Client: The target is the probable chemoreceptor glutamine deamidase CheD.

Target sequence: MKQQFQNWPEGYRTRTVPVIRGEYLVSSDPELVLSTVLGSCVSVCLYDPACRIGGMNHYLLADARDGEATSLKYGANAMELLINHLLKSGASRSTLQAKVFGGSRMSGRFGDIGPKNAEFALRYLRAEDFPVRAQDLGGTDARRINFHPVTGKVRIIHVSGAMDAAIVAPPPPPPPPRSAKPDAVTLF

Starting nanobody sequence: QWQLVESGGGLVQAGGSLRLSCTASGFIFRYSVMGWYRQTAGNEREWVASITILGSTKYADSVKGRFTISRDNAKNTVYLQMNSLKPEDTAVYYCAAAAVFNLDRWHWGQGTPVTVSS

Co-folded model of the target and the binder:
């Protein structure tokens, strides 16, 4: 794949790396912009300005048929992996700050899963005492999120209507939570 | 049905130590914020310590350096290790919990009395 560079954020020459559902990335490389596309899914972007490092996840809670305990495991795992990787890479809980995006209400039979995803992210960040500095949640549009980990800057492109079918489709079954011992596996 | 059961309270000499335990059932302990509160006669319940889902801890100024909160997710148990106890620490100690899906609803144990004699 050809590397395409852009002049965003101002003062940087950067290339885009995708973060897809179920993944996260952490980087201190000033040349990287992390990018994801969100319908009902949520992305949490964490940034540490003191260490100039950041990360982005992309998650969807399991649908209501899988029960609250399963949904909690997937949401919590997405958050734990991102946060613990940042802390292990030198970020500090006292300087990390969050930006949260996505959680659109998609048309049809999946109408409330987006708002539930958004609410989980906000509640988890509150429970862990991370400040949310910006959010763009809910509505009915898909979003492309570009996040620069070294500066914490985010650019959002709203995409109305045209992506509904691809975004509304039920997610594939989530993988089983990694674990012989869940507590031992949550730290990297 | 959410249940929190405290244990480990009792009578102890000033300067001594006690370890309180709180065992949880009826909710997903691993994804809950946990805390300890205390109440003396005629006063409002006072926050003592809390521990987040990922294990970050906070303490009231009156107990910093003397008390340690910890959690064991495999046992669904939160602990309060209380060292260098003072008569002022005499209170009923309550365990409290809130699940990440409902941080506005706290659940409380029945309390365990601690008496610190001089």
């Amino acid at each position: 794949m050809k590397q395409q560079f852009q002049n965003w954020p101002e003062g940087y020459r950067t290339r885009t790396v995708p973060v897809i559902r179920g993944e996260y990335l952490v980087s201190s490389d000033p040349e990287l912009v992390l990018s994801t596309v969100l319908g009902s899914c949520v992305s949490v972007c964490l940034y540490d300005p003191a260490c100039r490092i950041g990360g982005m996840n992309h998650y969807l809670l399991a649908d209501a048929r899988d029960g609250e305990a399963t949904s909690l495991k997937y949401g919590a795992n997405a958050m734990e992996l991102l946060i613990n990787h940042l802390l292990k890479s030198g970020a500090s809980r006292s300087t990390l700050q969050a930006k949260v995006f996505g959680g659109s209400r998609m048309s049809g039979r999946f109408g409330d899963i987006g708002p539930k995803n958004a609410e989980f992210a906000l509640r988890y960040l509150r429970a862990e005492d991370f400040p949310v500095r910006a959010q763009d949640l809910g509505g009915t549009d898909a979003r492309r999120i570009n996040f620069h980990p070294v500066t914490g800057k985010v650019r959002i492109i709203h995409v109305s209507g045209a992506m509904d079918a691809a975004i509304v489709a039920p997610p594939p079954p989530p993988p089983p939570p990694r674990s012989a011992k869940p507590d031992a596996v949550t730290l990297f | 049905q959410w249940q929190l059961v405290e244990s480990g309270g009792g009578l102890v000499q000033a300067g001594g130590s006690l370890r309180l335990s709180c065992t949880a059932s009826g909710f997903i302990f691993r994804y809950s914020v946990m805390g300890w509160y205390r109440q003396t006669a005629g006063n409002e319940r006072e926050w003592v310590a809390s521990i987040t889902i990922l294990g970050s801890t906070k303490y009231a100024d009156s107990v910093k350096g003397r008390f340690t909160i910890s959690r064991d997710n495999a046992k669904n148990t939160v602990y309060l290790q209380m060292n260098s106890l003072k008569p002022e620490d005499t209170a009923v100690y309550y365990c409290a919990a809130a699940a990440v899906f409902n941080l506005d609803r706290w659940h409380w144990g029945q309390g365990t009395p601690v008496t610190v004699s001089s």

Consultant: All structures and binding effects here are computational predictions, not experimental measurements.

Client: Summarise what L to F at position 103 of the binder does to binding.

Consultant: Predicted binding is about unaltered, so the start remains the running best. In CDR3, L103 rests against the target's R123, R126 and A127, whereas phenylalanine only grazes R123. The binder shifts, losing the backbone hydrogen bond from its F101 to target R123 and the salt bridge from its D104 to target R126. The contacts don't explain why this costs so little.

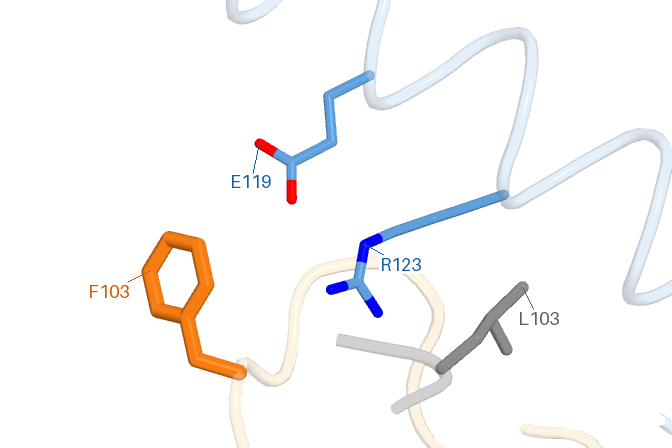
L to F at position 103 near target E119 and R123, with the old binder overlaid on the new pose, the old side chain gray, the new one orange and target residues blue. Only one of the repeated predictions is pictured each time, with dashes for its possible hydrogen bonds; the text counts only contacts that most of the models share.

Client: How does F to W at position 101 compare with the running best?

Consultant: It is predicted to underperform by a wide margin. F101, in CDR3, lies against the target's E68, L72 and F120 and makes a backbone hydrogen bond to R123. The tryptophan mutant has no reliable placement on CheD, perhaps because its double ring is too large for the space among these helical residues.

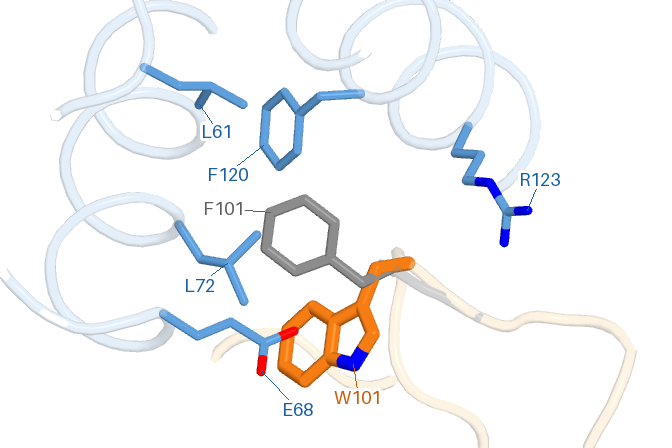
F to W at position 101, with target L61, E68, L72, F120 and R123.

Client: Is the mutant with L to T at position 103 a weaker or stronger partner?

Consultant: Apparently neither, by prediction, so leucine stays. The smaller, polar threonine gives up leucine's packing and just brushes target R123, while the binder's D104 switches its salt bridge from target R126 to R123. Since phenylalanine is tolerated too, packing at this position seems to matter little.

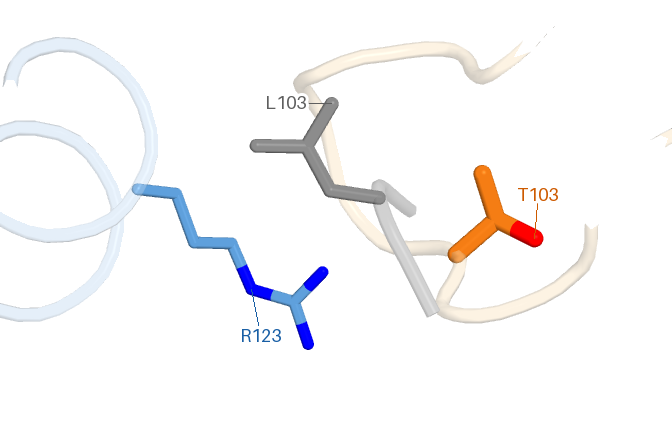
L to T at position 103 beside target R123, with the old binder overlaid on the new pose.

Client: In which direction does Y to L at position 31 push binding?

Consultant: Upward, the predictions say, and this mutant becomes the running best. In CDR1, tyrosine touches the target's L72 and A76, while leucine touches L72 and Y124. A branched, nonpolar side chain may fit this hydrophobic patch better than a flat ring. Elsewhere, binder R30 gains a hydrogen bond to target N77, though binder F101 loses touch with target E68, and binder L103 with target R123.

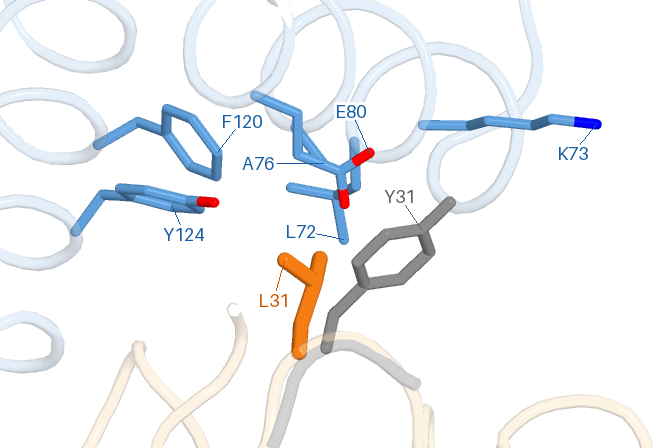
Y to L at position 31, with target residues including L72, A76 and Y124.

Client: What is your verdict on L to F at position 31: a help, a hindrance or neither?

Consultant: A predicted hindrance. Phenylalanine lies against the target's L72, K73 and A76 and, like tyrosine, misses Y124. Binder F101 regains target E68, but binder R30 loses its hydrogen bond to target N77. Both rings apparently settle on a less rewarding part of the patch, so leucine stays.

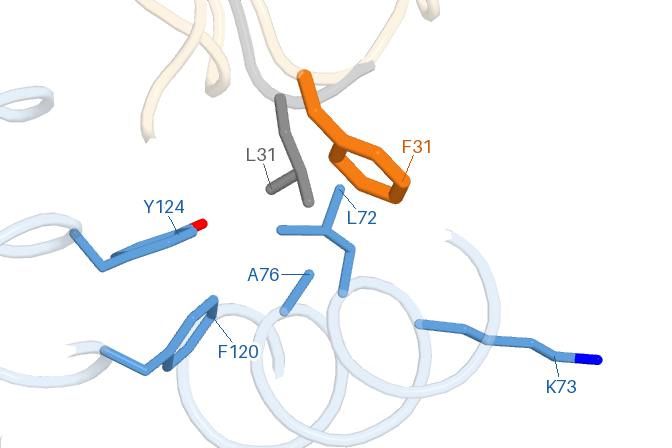
L to F at position 31, with target L72, K73, A76, F120 and Y124.

Client: Sum up the consequence of L to Q at position 31.

Consultant: Greatly reduced binding is predicted, and no convincing bound arrangement emerges. Glutamine is close to leucine in size, but it would put a polar amide where leucine meets the target's L72 and Y124. Burying that group without hydrogen bond partners is probably costly.

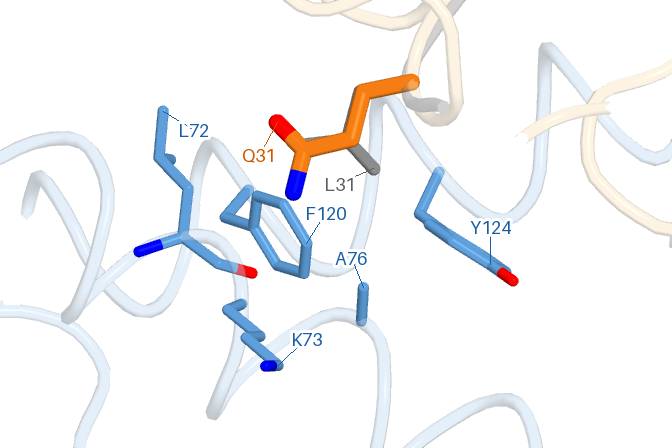
L to Q at position 31 near target L72, A76 and Y124, with the mutant overlaid on the earlier pose.

Client: Evaluate K to N at position 58 against the running best.

Consultant: It is expected to underperform. K58, in CDR2, forms a salt bridge with the target's D129. Asparagine, shorter and uncharged, finds no lasting partner, and the binder shifts. Binder L31 picks up target A76, but that seems a poor exchange for the charge pair.

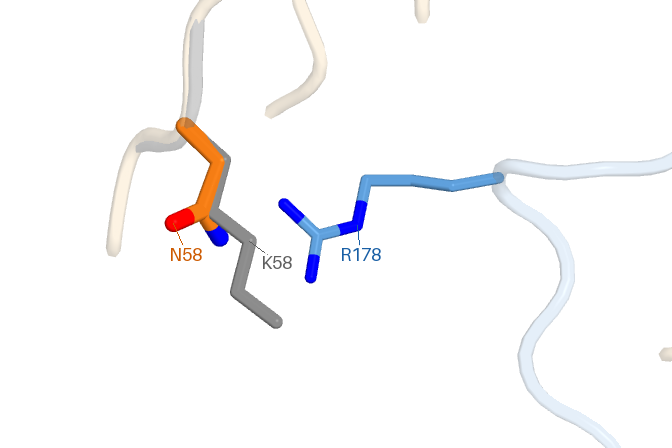
K to N at position 58 with target R178, the old binder overlaid on the new pose.

Client: Does L to Y at position 54 make a weaker or stronger partner?

Consultant: Far weaker, it appears from the predictions. L54, in CDR2, nestles among the target's E80, I83, Y124 and E128, with a backbone hydrogen bond to E128. The mutant cannot be placed with any certainty. Tyrosine's long, rigid ring may overfill this site between helices and pull the loop's backbone away.

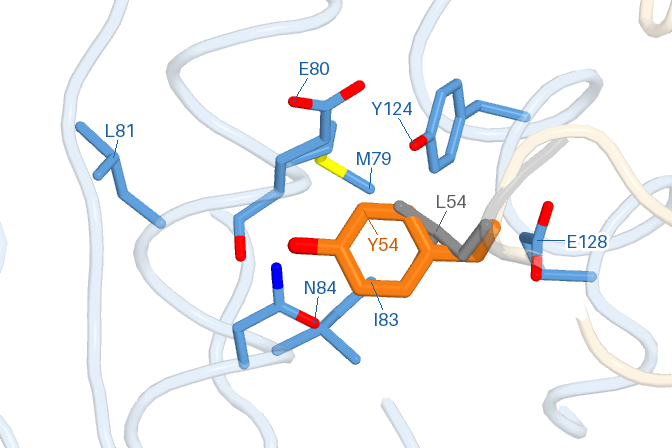
L to Y at position 54 near target E80, I83, Y124 and E128, with the mutant overlaid on the earlier pose.

Client: Which way does F to L at position 101 move binding?

Consultant: Upward, as computed, so L101 joins L31 in the running best. Leucine keeps phenylalanine's contacts with the target's L72 and F120, and leans on R123 where there was a backbone hydrogen bond. Binder L31 also reaches target A76. Taken with tryptophan, this suggests that the site prefers a compact hydrophobic side chain.

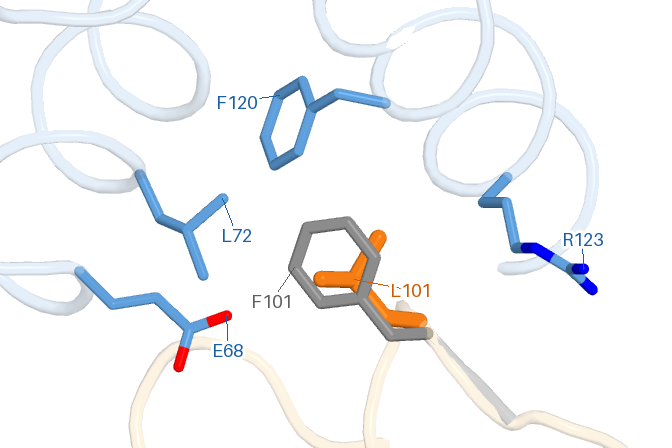
F to L at position 101, with target E68, L72, F120 and R123.

Client: Is V to L at position 100 a help, a hindrance or neither?

Consultant: A hindrance to predicted binding. V100, in CDR3, sits against the target's R123 and Y124, and leucine extends to F120 as well. However, binder L31 loses target A76 and Y124, and binder L101 loses its packing against target R123. The longer side chain seems to gain ground at its neighbours' expense.

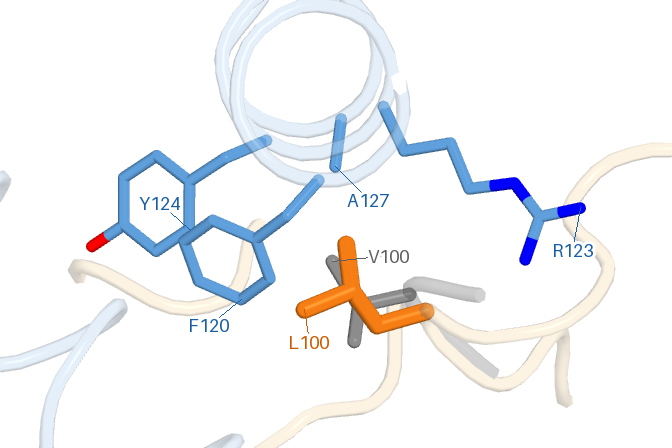
V to L at position 100 near target F120, R123, Y124 and A127, with the old binder overlaid on the new pose.

Client: Summarise the effect of I to L at position 53.

Consultant: Essentially unaltered binding is predicted, so isoleucine stays. In this CDR2 position, either isomer touches the target's Y124 and makes a backbone hydrogen bond to E128. Small changes elsewhere may cancel out: binder I28 gains target L72 and binder L31 gains target F120, while binder V33 loses target A127.

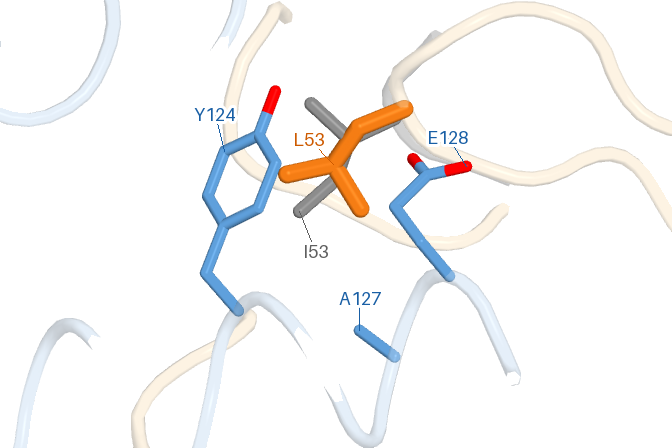
I to L at position 53, with target Y124, A127 and E128.

Client: How does I to V at position 53 fare against the running best?

Consultant: It probably underperforms, going by the predictions. Valine keeps the same contacts with the target's Y124 and E128. Binder L31 gains target F120, and target A127 trades binder V33 for V100. These contacts don't readily explain the drop, though valine, a carbon smaller than isoleucine or leucine, may fill the space less well.

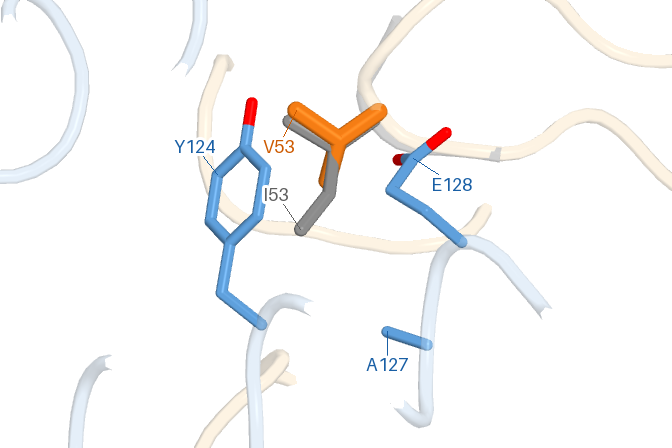
I to V at position 53, with target Y124, A127 and E128.

Client: Is the mutant with L to V at position 54 weaker or stronger?

Consultant: Much weaker, by prediction, with no dependable binding position. Valine is hydrophobic too, but it is shorter and branches next to the backbone, so it may not reach the target's E80, I83 and Y124 as leucine does. With tyrosine also faring badly, this site appears to select for shape.

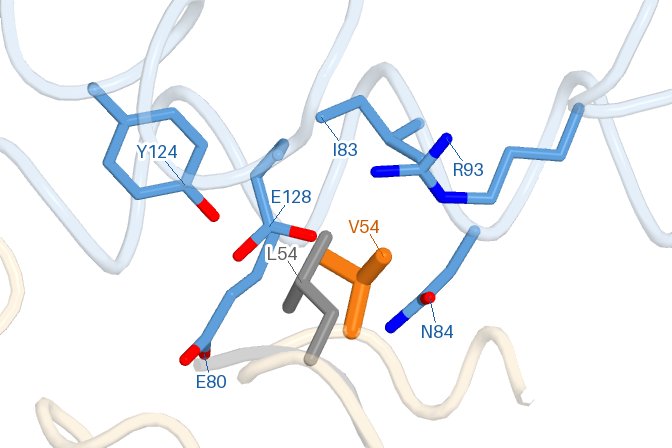
L to V at position 54, with target residues including E80, I83, Y124 and E128.

Client: In which direction does S to G at position 56 push binding?

Consultant: Upward in the predictions, and G56 joins L31 and L101 in the running best. Serine, in CDR2, lies against the target's R93 and hydrogen bonds to it, whereas glycine hardly meets it. Yet the binder's T52 and I53 now both reach target A127, and its I28 reaches target E68. Glycine's backbone freedom may let the loop seat better, outweighing the lost bond.

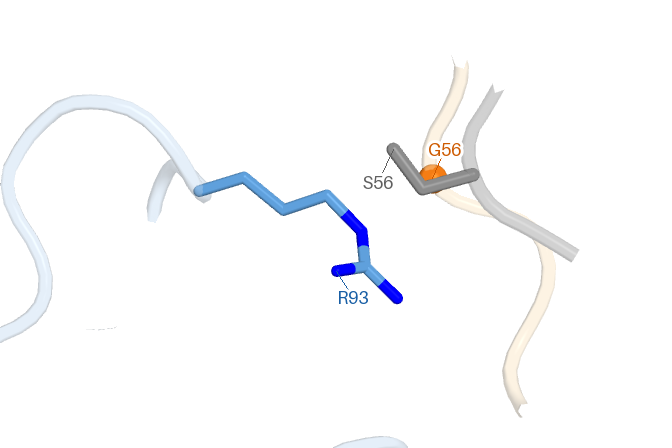
S to G at position 56, with target R93.

Client: Your verdict on V to M at position 33: help, hindrance or neither?

Consultant: A hindrance, as modelled. Either side chain at this CDR1 position touches the target's A127, but with methionine, binder I53 loses its own contact there. Binder I28 gains target F188, apparently without making up the difference. The longer methionine may crowd the approach to that small alanine.

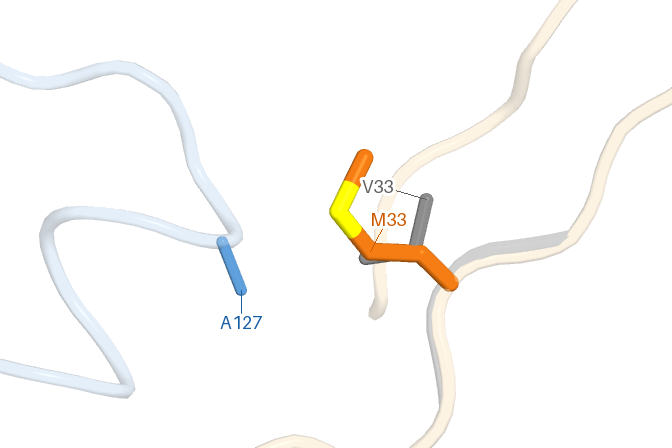
V to M at position 33 beside target A127, with the old binder overlaid on the new pose.

Client: What is the binding consequence of T to K at position 52?

Consultant: Sharply reduced binding is predicted. T52, in CDR2, fits against the target's A127 and E128 and hydrogen bonds to E128. Lysine still touches E128 and forms a salt bridge with target D129, but the hydrogen bond goes, and neither it nor binder I53 holds on to A127. A new charge pair apparently cannot replace the close fit of a short hydroxyl side chain.

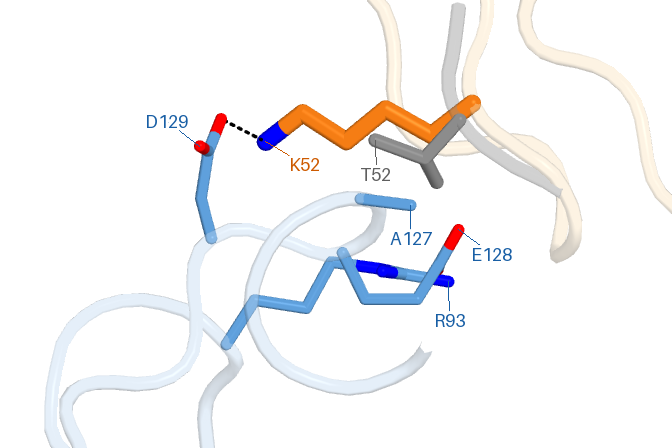
T to K at position 52, with target R93, A127, E128 and D129.

Client: Evaluate L to T at position 31 against the running best.

Consultant: It is predicted to underperform, so leucine stays. In the running best, L31 rests on the target's L72. Threonine only skims L72 and A76, and binder I28 loses target E68. It is probably too short and too polar to cover this patch.

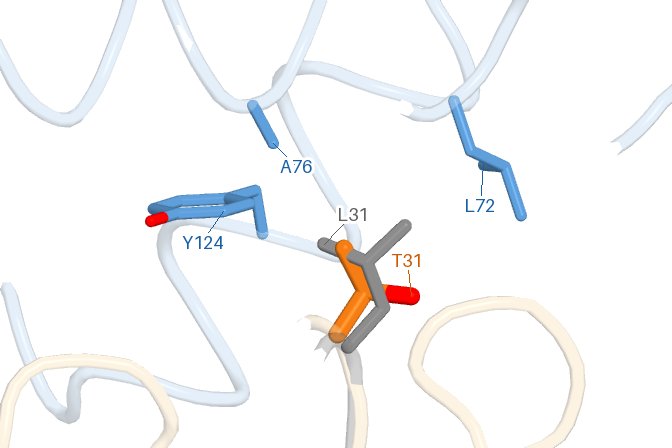
L to T at position 31, with target L72, A76 and Y124.

Client: Which design comes out best overall?

Consultant: The one combining Y to L at position 31, S to G at position 56 and F to L at position 101. It is predicted to bind far better than the start, and its interface is modelled with confidence.

Its sequence is: QWQLVESGGGLVQAGGSLRLSCTASGFIFRLSVMGWYRQTAGNEREWVASITILGGTKYADSVKGRFTISRDNAKNTVYLQMNSLKPEDTAVYYCAAAAVLNLDRWHWGQGTPVTVSS

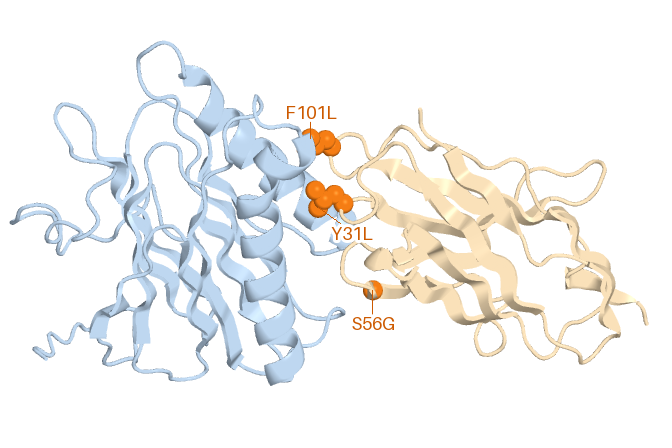
The whole final complex, with the target pale blue, the binder pale orange and the side chains that differ from the start as orange spheres.

Client: So what does CheD want from a binder?

Consultant: The predictions favor closely fitting aliphatic side chains against its helices. In the binder, that means leucine at 31 against target L72, leucine at 101 against target R123, and leucine at 54 among target E80, I83, Y124 and E128. Valine is preferred to the longer alternatives tried at 33 and 100, and either isoleucine or leucine suits 53.

They also favor polar anchors in CDR2: threonine at 52 and the backbone at 53 and 54 hydrogen bonding to target E128, and lysine at 58 pairing with target D129. Glycine at 56 may help that loop settle. Position 103 tolerates both replacements tried, even when the salt bridge from binder D104 to target R126 is lost.

The predictions weigh against aromatic or polar residues at 31, bulky rings at 54 and 101, shortening to valine at 53 or 54, lysine at 52 and losing the charge at 58. Judge any added contact by what it costs the neighbouring residues.